The surface this nanobody covered on its target, a PTS EIIB type-2 domain-containing protein, consisted of an exposed strand edge, the loop leading into it and a neighbouring helix bearing both acidic and hydrophobic side chains.

Target sequence: MAGEKRILVACGTGVCTSTMAINKLKDALDKRGKLKLVKINQCKIAELASMAGENDLVVATTQVSAKINIPVVLGTAFLTGVGVDQVVEEIIGLLKI

Starting nanobody: DVQLVESGGGLVQPGGSLRLSCAYSGSTDGINTVDWYRQAPGKERELVAGIAVARFVIADSTNYADSVKGRFTISRDSAKNTVYLQMNSLKPEDTAVYYCNADLYRGGKDYNYWGQGTQVTVSS

A model of the two together, with the target as the first chain:
């Protein structure tokens, strides 16, 4: 529990598949032995500015125009299944886990 | 392998400005962050500023040491594979060798690369 990194998964206001994206992200992290090192939360894009400050990295399933102080990673791979390895390795690297 | 080359150091009076550049080249796919560190004589190397440059990052993320907040600005030009450190309102205590560092995670392993450093001297 102590020392874990926090990932915030943010979905758009339209068709939101945050559960699917979260499950794909968890599976990809687990395959690399990293799932135990993170806590994953979710929000809508509208909530992102208020929730980002308690997290270490954002995975957004759509483009985000807001500037925030933590990395925002485009995670459409978790919806399409294409390029998951590349995005997950970037997430791991950015979190330093 | 990744190569980092710093430039832009020099001698400047207190209150002056300098812009440092860190050009990275080689196998740059997968670089996650580029950080500036500095080391003054007789002191440990310390983090000055960092920026996320990872391929899928869609909003810039920067961080600063408290001692440089409001005076230094880190930025990037991804088309040129270059990170900049704009240093304003320079003080004698900013005198140091400035190094850039690239962090990357690839194939399940962490890698760190360092430049050779560029000297910044702030003196009357």
């Amino acid at each position: 529990m102590a020392g874990e990194k926090r990932i915030l998964v943010a979905c758009g206001t339209g068709v939101c598949t945050s559960t699917m994206a979260i499950n794909k992200l968890k599976d990809a992290l687990d395959k690399r032995g990293k799932l135990k090192l993170v806590k994953i939360n979710q929000c809508k894009i509208a909530e992102l500015a208020s929730m980002a400050g308690e997290n270490d990295l954002v995975v957004a399933t759509t483009q985000v125009s807001a500037k925030i102080n933590i990395p925002v990673v485009l995670g459409t791979a978790f919806l399409t299944g294409v390029g998951v390895d590349q995005v997950v390795e970037e997430i791991i690297g950015l979190l330093k886990i | 392998d990744v190569q980092l080359v710093e430039s832009g150091g020099g001698l400047v009076q207190p209150g002056g400005s300098l812009r440092l550049s860190c050009a990275y080249s080689g196998s740059t796919d997968g670089i996650n962050t580029v950080d500036w560190y500095r080391q003054a004589p007789g002191k440990e190397r310390e983090l000055v500023a960092g920026i996320a440059v990872a391929r899928f990052v869609i909003a810039d993320s920067t961080n600063y040491a408290d001692s440089v907040k409001g005076r230094f600005t880190i930025s990037r030009d991804s088309a040129k594979n270059t990170v900049y450190l704009q240093m304003n309102s320079l003080k004698p205590e900013d005198t140091a060798v400035y190094y850039c560092n690239a962090d990357l995670y690839r194939g399940g392993k962490d890698y760190n690369y360092w430049g050779q450093g560029t000297q910044v001297t702030v003196s009357s």

Numbering runs sequentially along each chain and follows no antibody scheme. The binder's CDR2 loop formed backbone hydrogen bonds with target Val72 and Leu74 in the strand, while CDR1 and CDR3 met the stretch from target Glu89 to Lys96. All structures and binding changes here were computed predictions, and none was measured. Each variant was built on the best design so far, the incumbent, and its substitution was carried forward only if it improved on that design.

## Tyr105Phe

Binder Tyr105, in CDR3, rested against target Glu89, Ile92 and Gly93. Replacing it with phenylalanine lowered predicted affinity. The variant could not be placed on the target with confidence. Since only the hydroxyl had been removed, that group probably mattered, although the starting contacts did not show how.

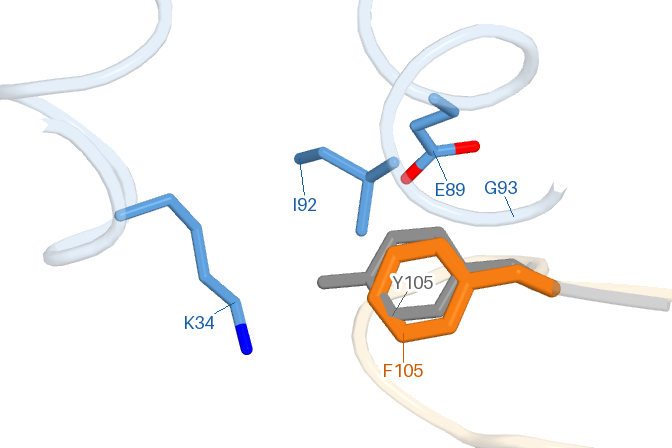
Tyr105Phe, with the old side chain in gray, the new one in orange and target Lys34, Glu89, Ile92 and Gly93 in blue. Dashes in these pictures mark polar contacts in a single prediction; the discussion ignores those that don't recur across predictions.

## Asn32Asp

In CDR1, binder Asn32 lay against target Gly93. Substituting aspartate seemed to hurt modelled binding severely, and no reliable pose emerged. The two side chains are nearly the same shape, so the likely problem was a new negative charge near target Glu89 and Glu90.

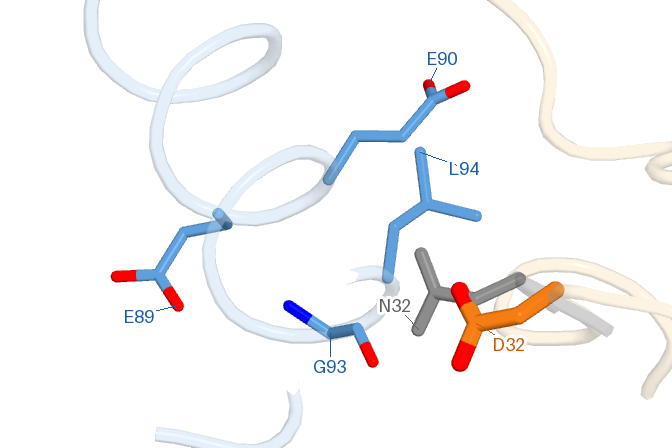
Asn32Asp beside target Glu89, Glu90, Gly93 and Leu94.

## Val57Ala

Binder Val57, in CDR2, made a hydrophobic contact with target Leu94. With Val57Ala, the binder was predicted to hold the target less firmly. Its placement was uncertain, but removing two methyl groups may have left this nonpolar patch poorly filled.

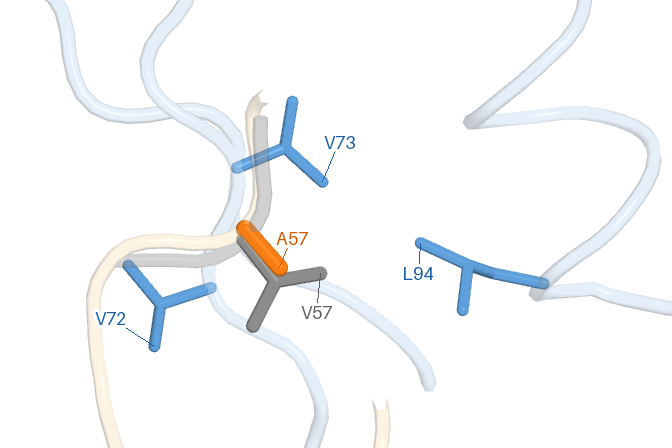
Val57Ala with target Val72, Val73 and Leu94.

## Tyr105Asn

This variant exchanged the binder's Tyr105 ring, which covered target Glu89, Ile92 and Gly93, for a short amide. When Tyr105Asn was applied, contact with the target was expected to weaken greatly. There was no dependable pose to inspect. The loss exceeded that with phenylalanine, suggesting that the ring contributed as well as the hydroxyl. A helix glycine has no side chain, so it leaves a flat spot that an aromatic ring can cover well.

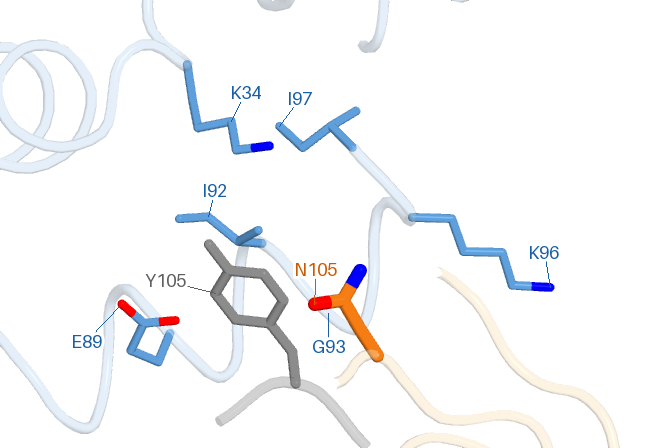
Tyr105Asn among target Lys34, Glu89, Ile92, Gly93, Lys96 and Ile97.

## Leu104Arg

Binder Leu104, in CDR3, had no lasting contact with the target. Carrying Leu104Arg, the binder was predicted to bind better than the incumbent, and this variant took its place. The arginine made no consistent contact either, but the backbone of binder Gly108 gained a hydrogen bond to target Glu89. The benefit was probably indirect, perhaps through the way the loop presented its backbone.

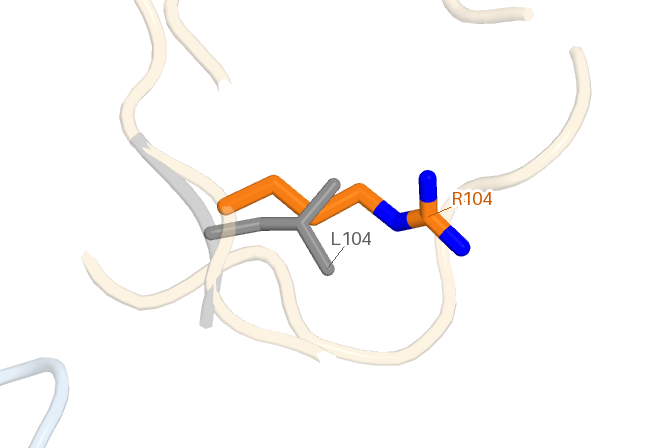
Leu104Arg, with no target residue near enough to draw.

## Thr28Ile

Binder Thr28, in CDR1, did not engage the target consistently. Changing it to isoleucine left predicted affinity about the same. The new side chain also found no partner, so its extra hydrophobic surface presumably had nothing to bury against.

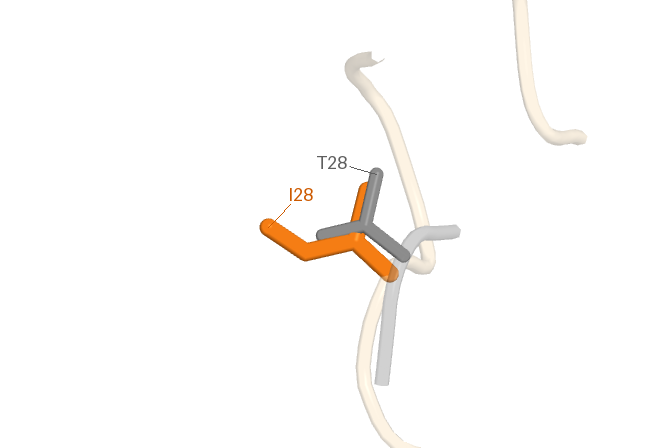
Thr28Ile, with no target residue within drawing range.

## Ala52Glu

Binder Ala52, in CDR2, only grazed target Leu94. A glutamate here appeared to hurt computed binding, even though the longer side chain pressed against target Pro71 and Leu94. Both are nonpolar, and the cost of drawing a carboxylate out of water beside them plausibly outweighed the added contact.

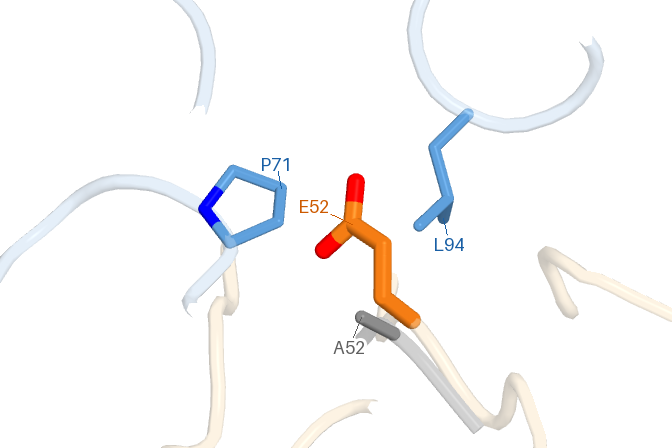
Ala52Glu next to target Pro71 and Leu94.

## Val57Arg

In the incumbent, binder Val57 lightly brushed target Val72, Val73, Glu90 and Leu94. With Val57Arg, the modelled binder held the target far less firmly and had no trustworthy pose. A long, charged side chain may not have fitted beside the paired strands. Together with the alanine result, this suggested a place for a medium-sized hydrophobic residue.

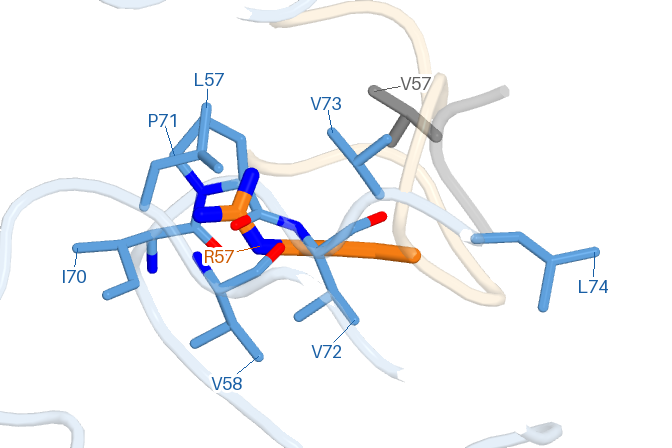
Val57Arg laid onto the earlier design's pose, near target Ile70, Pro71, Val72, Val73 and Leu74.

## Phe56Tyr

Binder Phe56, in CDR2, leaned on target Gln86, Val87 and Glu90, while its backbone hydrogen-bonded to target Leu74 and Glu90. When Phe56Tyr was applied, binding was expected to persist largely unchanged. Tyrosine kept all these contacts and added a hydrogen bond to target Gln86. Such a bond may merely have replaced one to water, bringing little net gain.

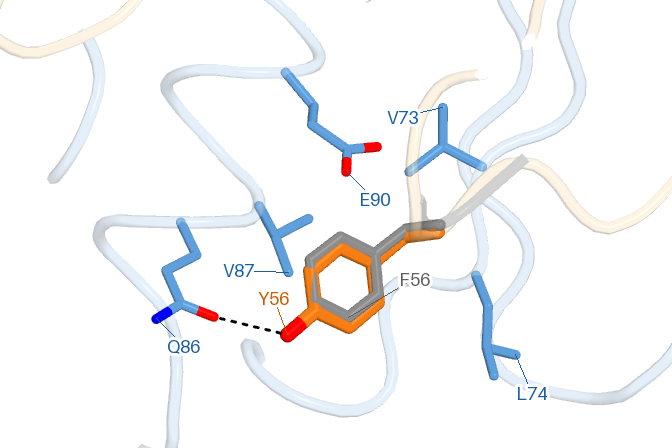
Phe56Tyr with target Val73, Leu74, Gln86, Val87 and Glu90.

## Phe56Asn

The same binder ring, lying on target Gln86, Val87 and Glu90, was next replaced by a small amide. Carrying Phe56Asn, the binder bound better than the incumbent in the prediction, and the substitution was kept alongside Leu104Arg.

Asn56 preserved both backbone bonds, gave up the contacts with target Gln86 and Val87, and added a hydrogen bond to target Glu90, against which it still rested. Nearby, binder Arg55 settled against target Gln86, and binder Ala54 lost its contact with target Leu94. The ring was evidently dispensable, and an amide, which can donate a hydrogen bond, probably suited the neighbouring glutamate better.

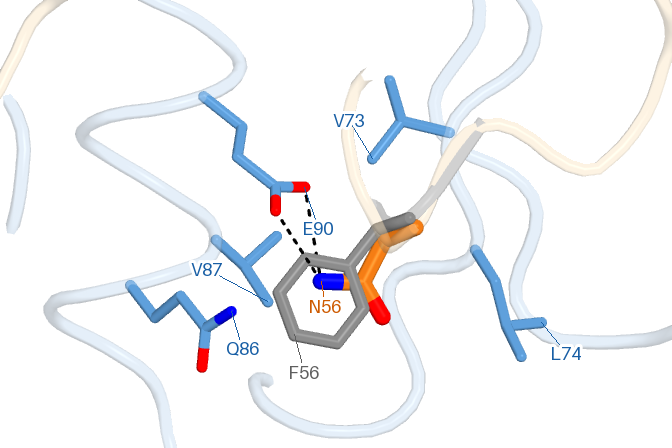
Phe56Asn with target Val73, Leu74, Gln86, Val87 and Glu90.

## Asn32Arg

Binder Asn32 now sat against both Gly93 and Leu94 of the target. Arginine in its place sharply lowered predicted affinity and left the pose unresolved. Both charges had now fared badly here, so charge repulsion from the glutamates could not be the whole story. Arginine may have been too bulky for so close an approach to the helix.

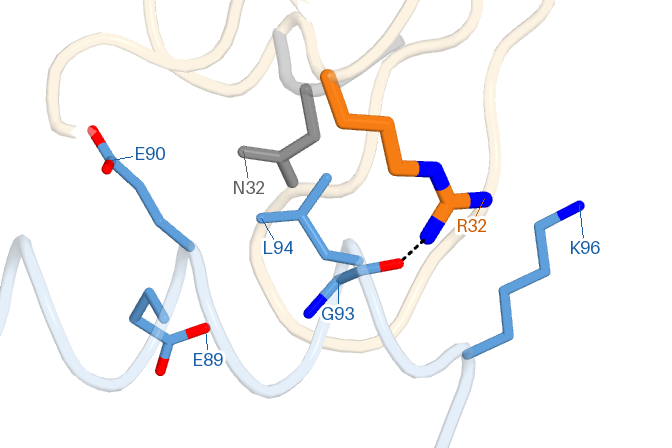
Asn32Arg near target Glu89, Glu90, Gly93, Leu94 and Lys96.

## Asp103His

Binder Asp103, in CDR3, formed a salt bridge with target Lys96. Substituting histidine seemed to impair modelled binding. His103 hydrogen-bonded to the lysine and touched target Gly93, while binder Arg55 no longer rested on target Gln86. The lost charge pair was a tempting explanation, but one substitution could not establish it.

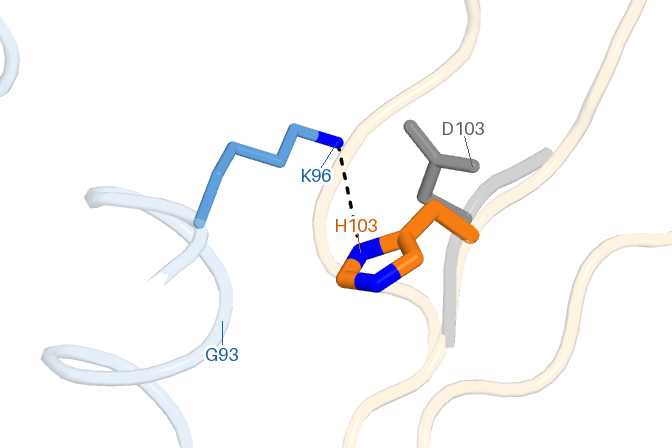
Asp103His beside target Gly93 and Lys96.

## Asp103Ser

Binder Asp103, the partner of target Lys96, was then shortened to serine. With Asp103Ser, the binder's predicted hold on the target loosened. Serine hydrogen-bonded to the lysine, and binder Ala54 and Ser61 gained contacts with target Leu94 and Ile70, respectively. However, target Glu89 lost its salt bridge with binder Arg106 and its bond to the Gly108 backbone, and binder Arg55 lost its packing against target Gln86. A disturbance spreading along CDR3 may have contributed.

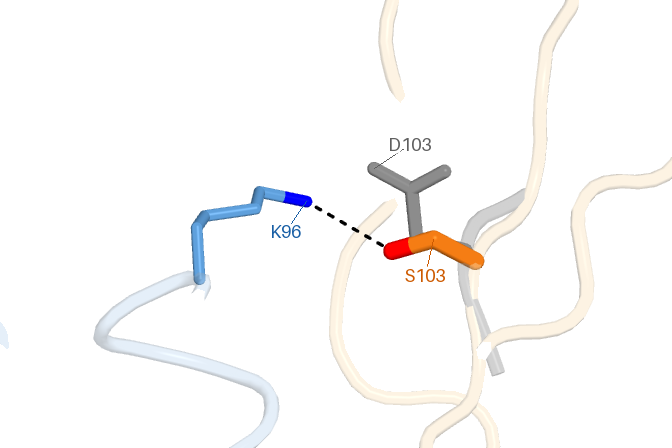
Asp103Ser with target Lys96.

## Asp103Leu

A leucine, branched like aspartate but nonpolar, next replaced binder Asp103 opposite target Lys96. When Asp103Leu was applied, binding was expected to stay much the same. Leucine only skimmed the lysine, and the packing of binder Arg55 on target Gln86 disappeared again. Neither that contact nor the salt bridge therefore appeared essential, and the contacts did not explain why leucine was tolerated when histidine was not.

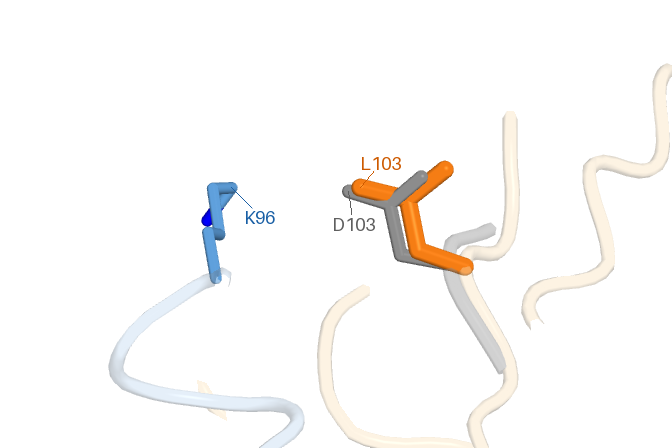
Asp103Leu with target Lys96.

## Asn32Ser

Binder Asn32, against target Gly93 and Leu94, was changed to the smaller serine. Carrying Asn32Ser, the binder was predicted to bind like the incumbent. Serine kept both contacts and hydrogen-bonded to target Lys96 and the Gly93 backbone. Binder Ala54 and Val57 closed onto target Leu94, while binder Arg55 lost its packing on target Gln86. A small, neutral side chain seemed sufficient here, and the extra bonds brought no clear advantage.

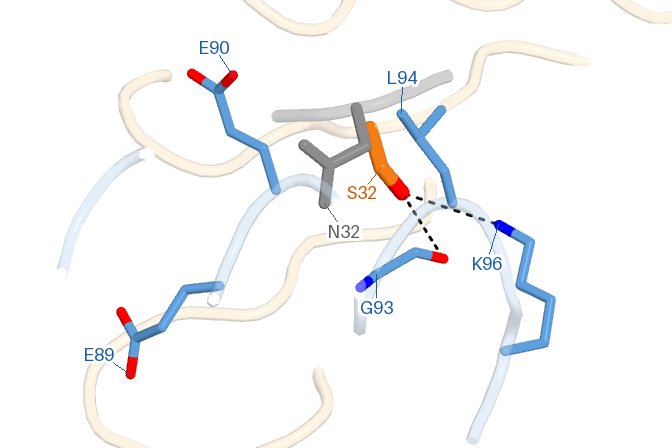
Asn32Ser near target Glu89, Glu90, Gly93, Leu94 and Lys96.

## Gly107Phe

Binder Gly107, in CDR3, hydrogen-bonded to target Glu89 through its backbone. Introducing phenylalanine kept computed affinity roughly unchanged. The backbone bond survived and the ring found no steady partner, while binder Arg55 stopped leaning on target Gln86. This position apparently worked through its main chain.

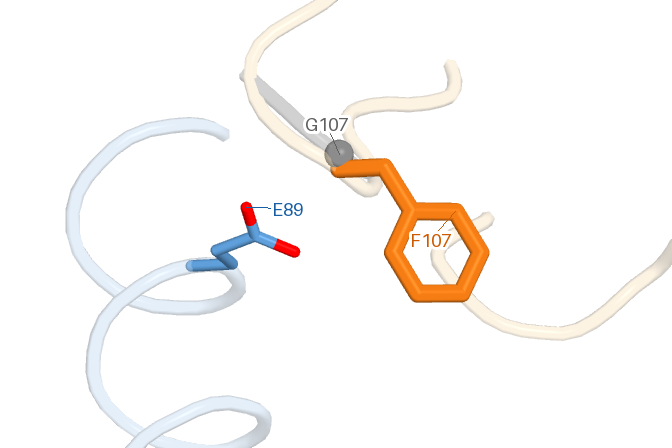
Gly107Phe beside target Glu89.

## Gly107Tyr

The same binder glycine, with its backbone bond to target Glu89, was changed to tyrosine. This seemed not to matter for predicted binding. The bond again remained, and binder Arg106 came to rest on target Gln86 in place of Arg55. Two large side chains had now been tolerated, probably because there was open space around this position.

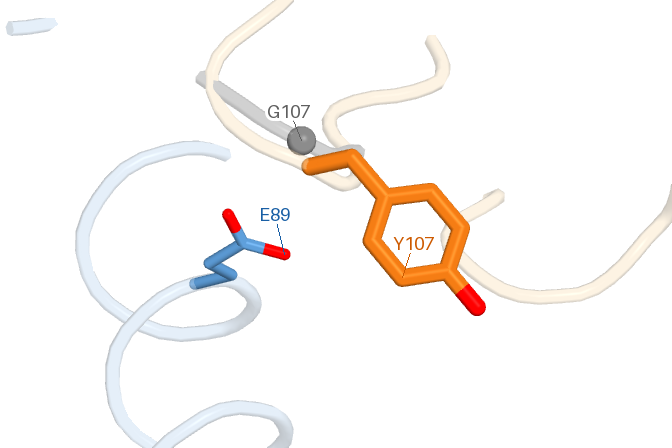
Gly107Tyr beside target Glu89.

## Tyr105Trp

Binder Tyr105, still seated on target Glu89, Ile92 and Gly93, was enlarged to tryptophan. With Tyr105Trp, the binder was modelled as holding the target much less firmly.

The new ring kept target Ile92 and Gly93 but left Glu89 for Lys96 and Ile97, hydrogen-bonding to the Ile97 backbone. Binder Asp110 gained a salt bridge with target Lys96. Meanwhile, target Glu89 lost its bonds to binder Arg106, Gly107 and Gly108. The larger ring probably pulled CDR3 away from this glutamate, a loss that the new contacts did not repay.

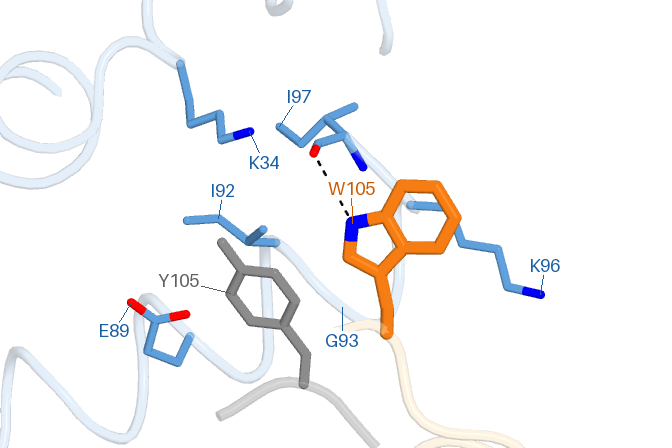
Tyr105Trp among target Lys34, Glu89, Ile92, Gly93, Lys96 and Ile97.

## Gly108Ser

Binder Gly108, in CDR3, offered its backbone to target Glu89. When Gly108Ser was applied, the predicted grip on the target stayed about the same. Serine retained that hydrogen bond, although binder Arg55 lost both its hydrogen bond and its packing with target Gln86. As at the preceding position, the backbone seemed to count for more than the side chain.

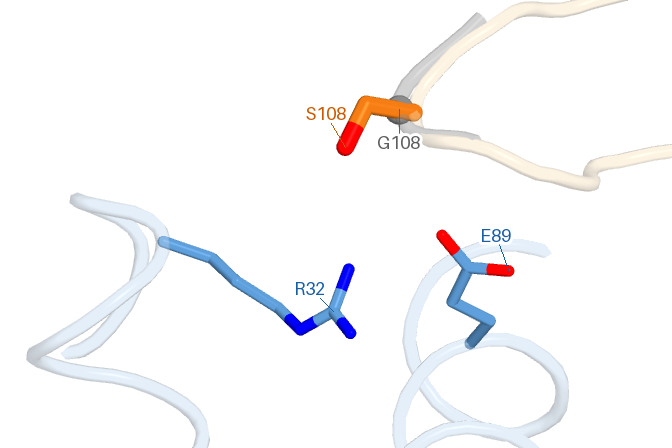
Gly108Ser with target Arg32 and Glu89.

## The resulting design

The best design was Phe56Asn+Leu104Arg. It was predicted to bind far better than the starting nanobody, although confidence in its modelled interface was only moderate.

Final nanobody: DVQLVESGGGLVQPGGSLRLSCAYSGSTDGINTVDWYRQAPGKERELVAGIAVARNVIADSTNYADSVKGRFTISRDSAKNTVYLQMNSLKPEDTAVYYCNADRYRGGKDYNYWGQGTQVTVSS

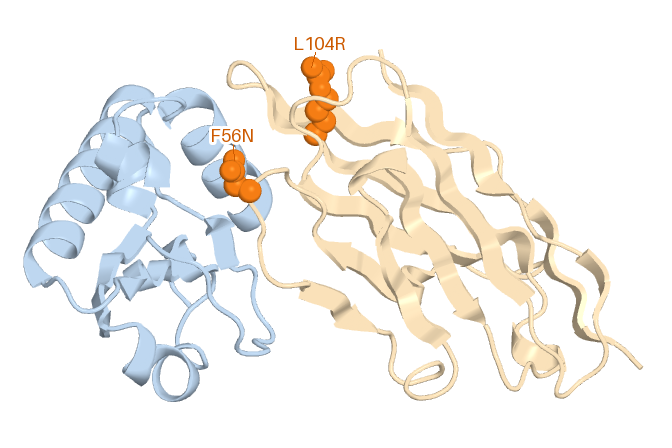
The whole complex, with the target in pale blue, the binder in pale orange and the Phe56Asn+Leu104Arg side chains as orange spheres.

## What the predictions favored

Along the target's strand, the predictions favored keeping the backbones of binder residues 56 and 58 paired with target Leu74 and Val72. At binder position 56, an asparagine bonded to target Glu90 did better than either aromatic residue. At 57, valine did better than a smaller or a long, charged side chain.

On the helix, they favored tyrosine at binder position 105 and a small, neutral residue, asparagine or serine, at 32, both against target Gly93. The best design held target Glu89 with binder Arg106 and the backbones of residues 107 and 108, where the side chains tried made little difference. Arginine at binder position 104 helped without steady contact of its own. At 103, aspartate and leucine served about equally, and histidine and serine less well.

The changes to avoid in the binder were a charge at 32 or 57, a glutamate at 52 beside target Pro71 and Leu94, and any trimming or enlargement of Tyr105. Added contacts alone were a poor guide to predicted binding, especially when they came at the expense of the bonds around target Glu89.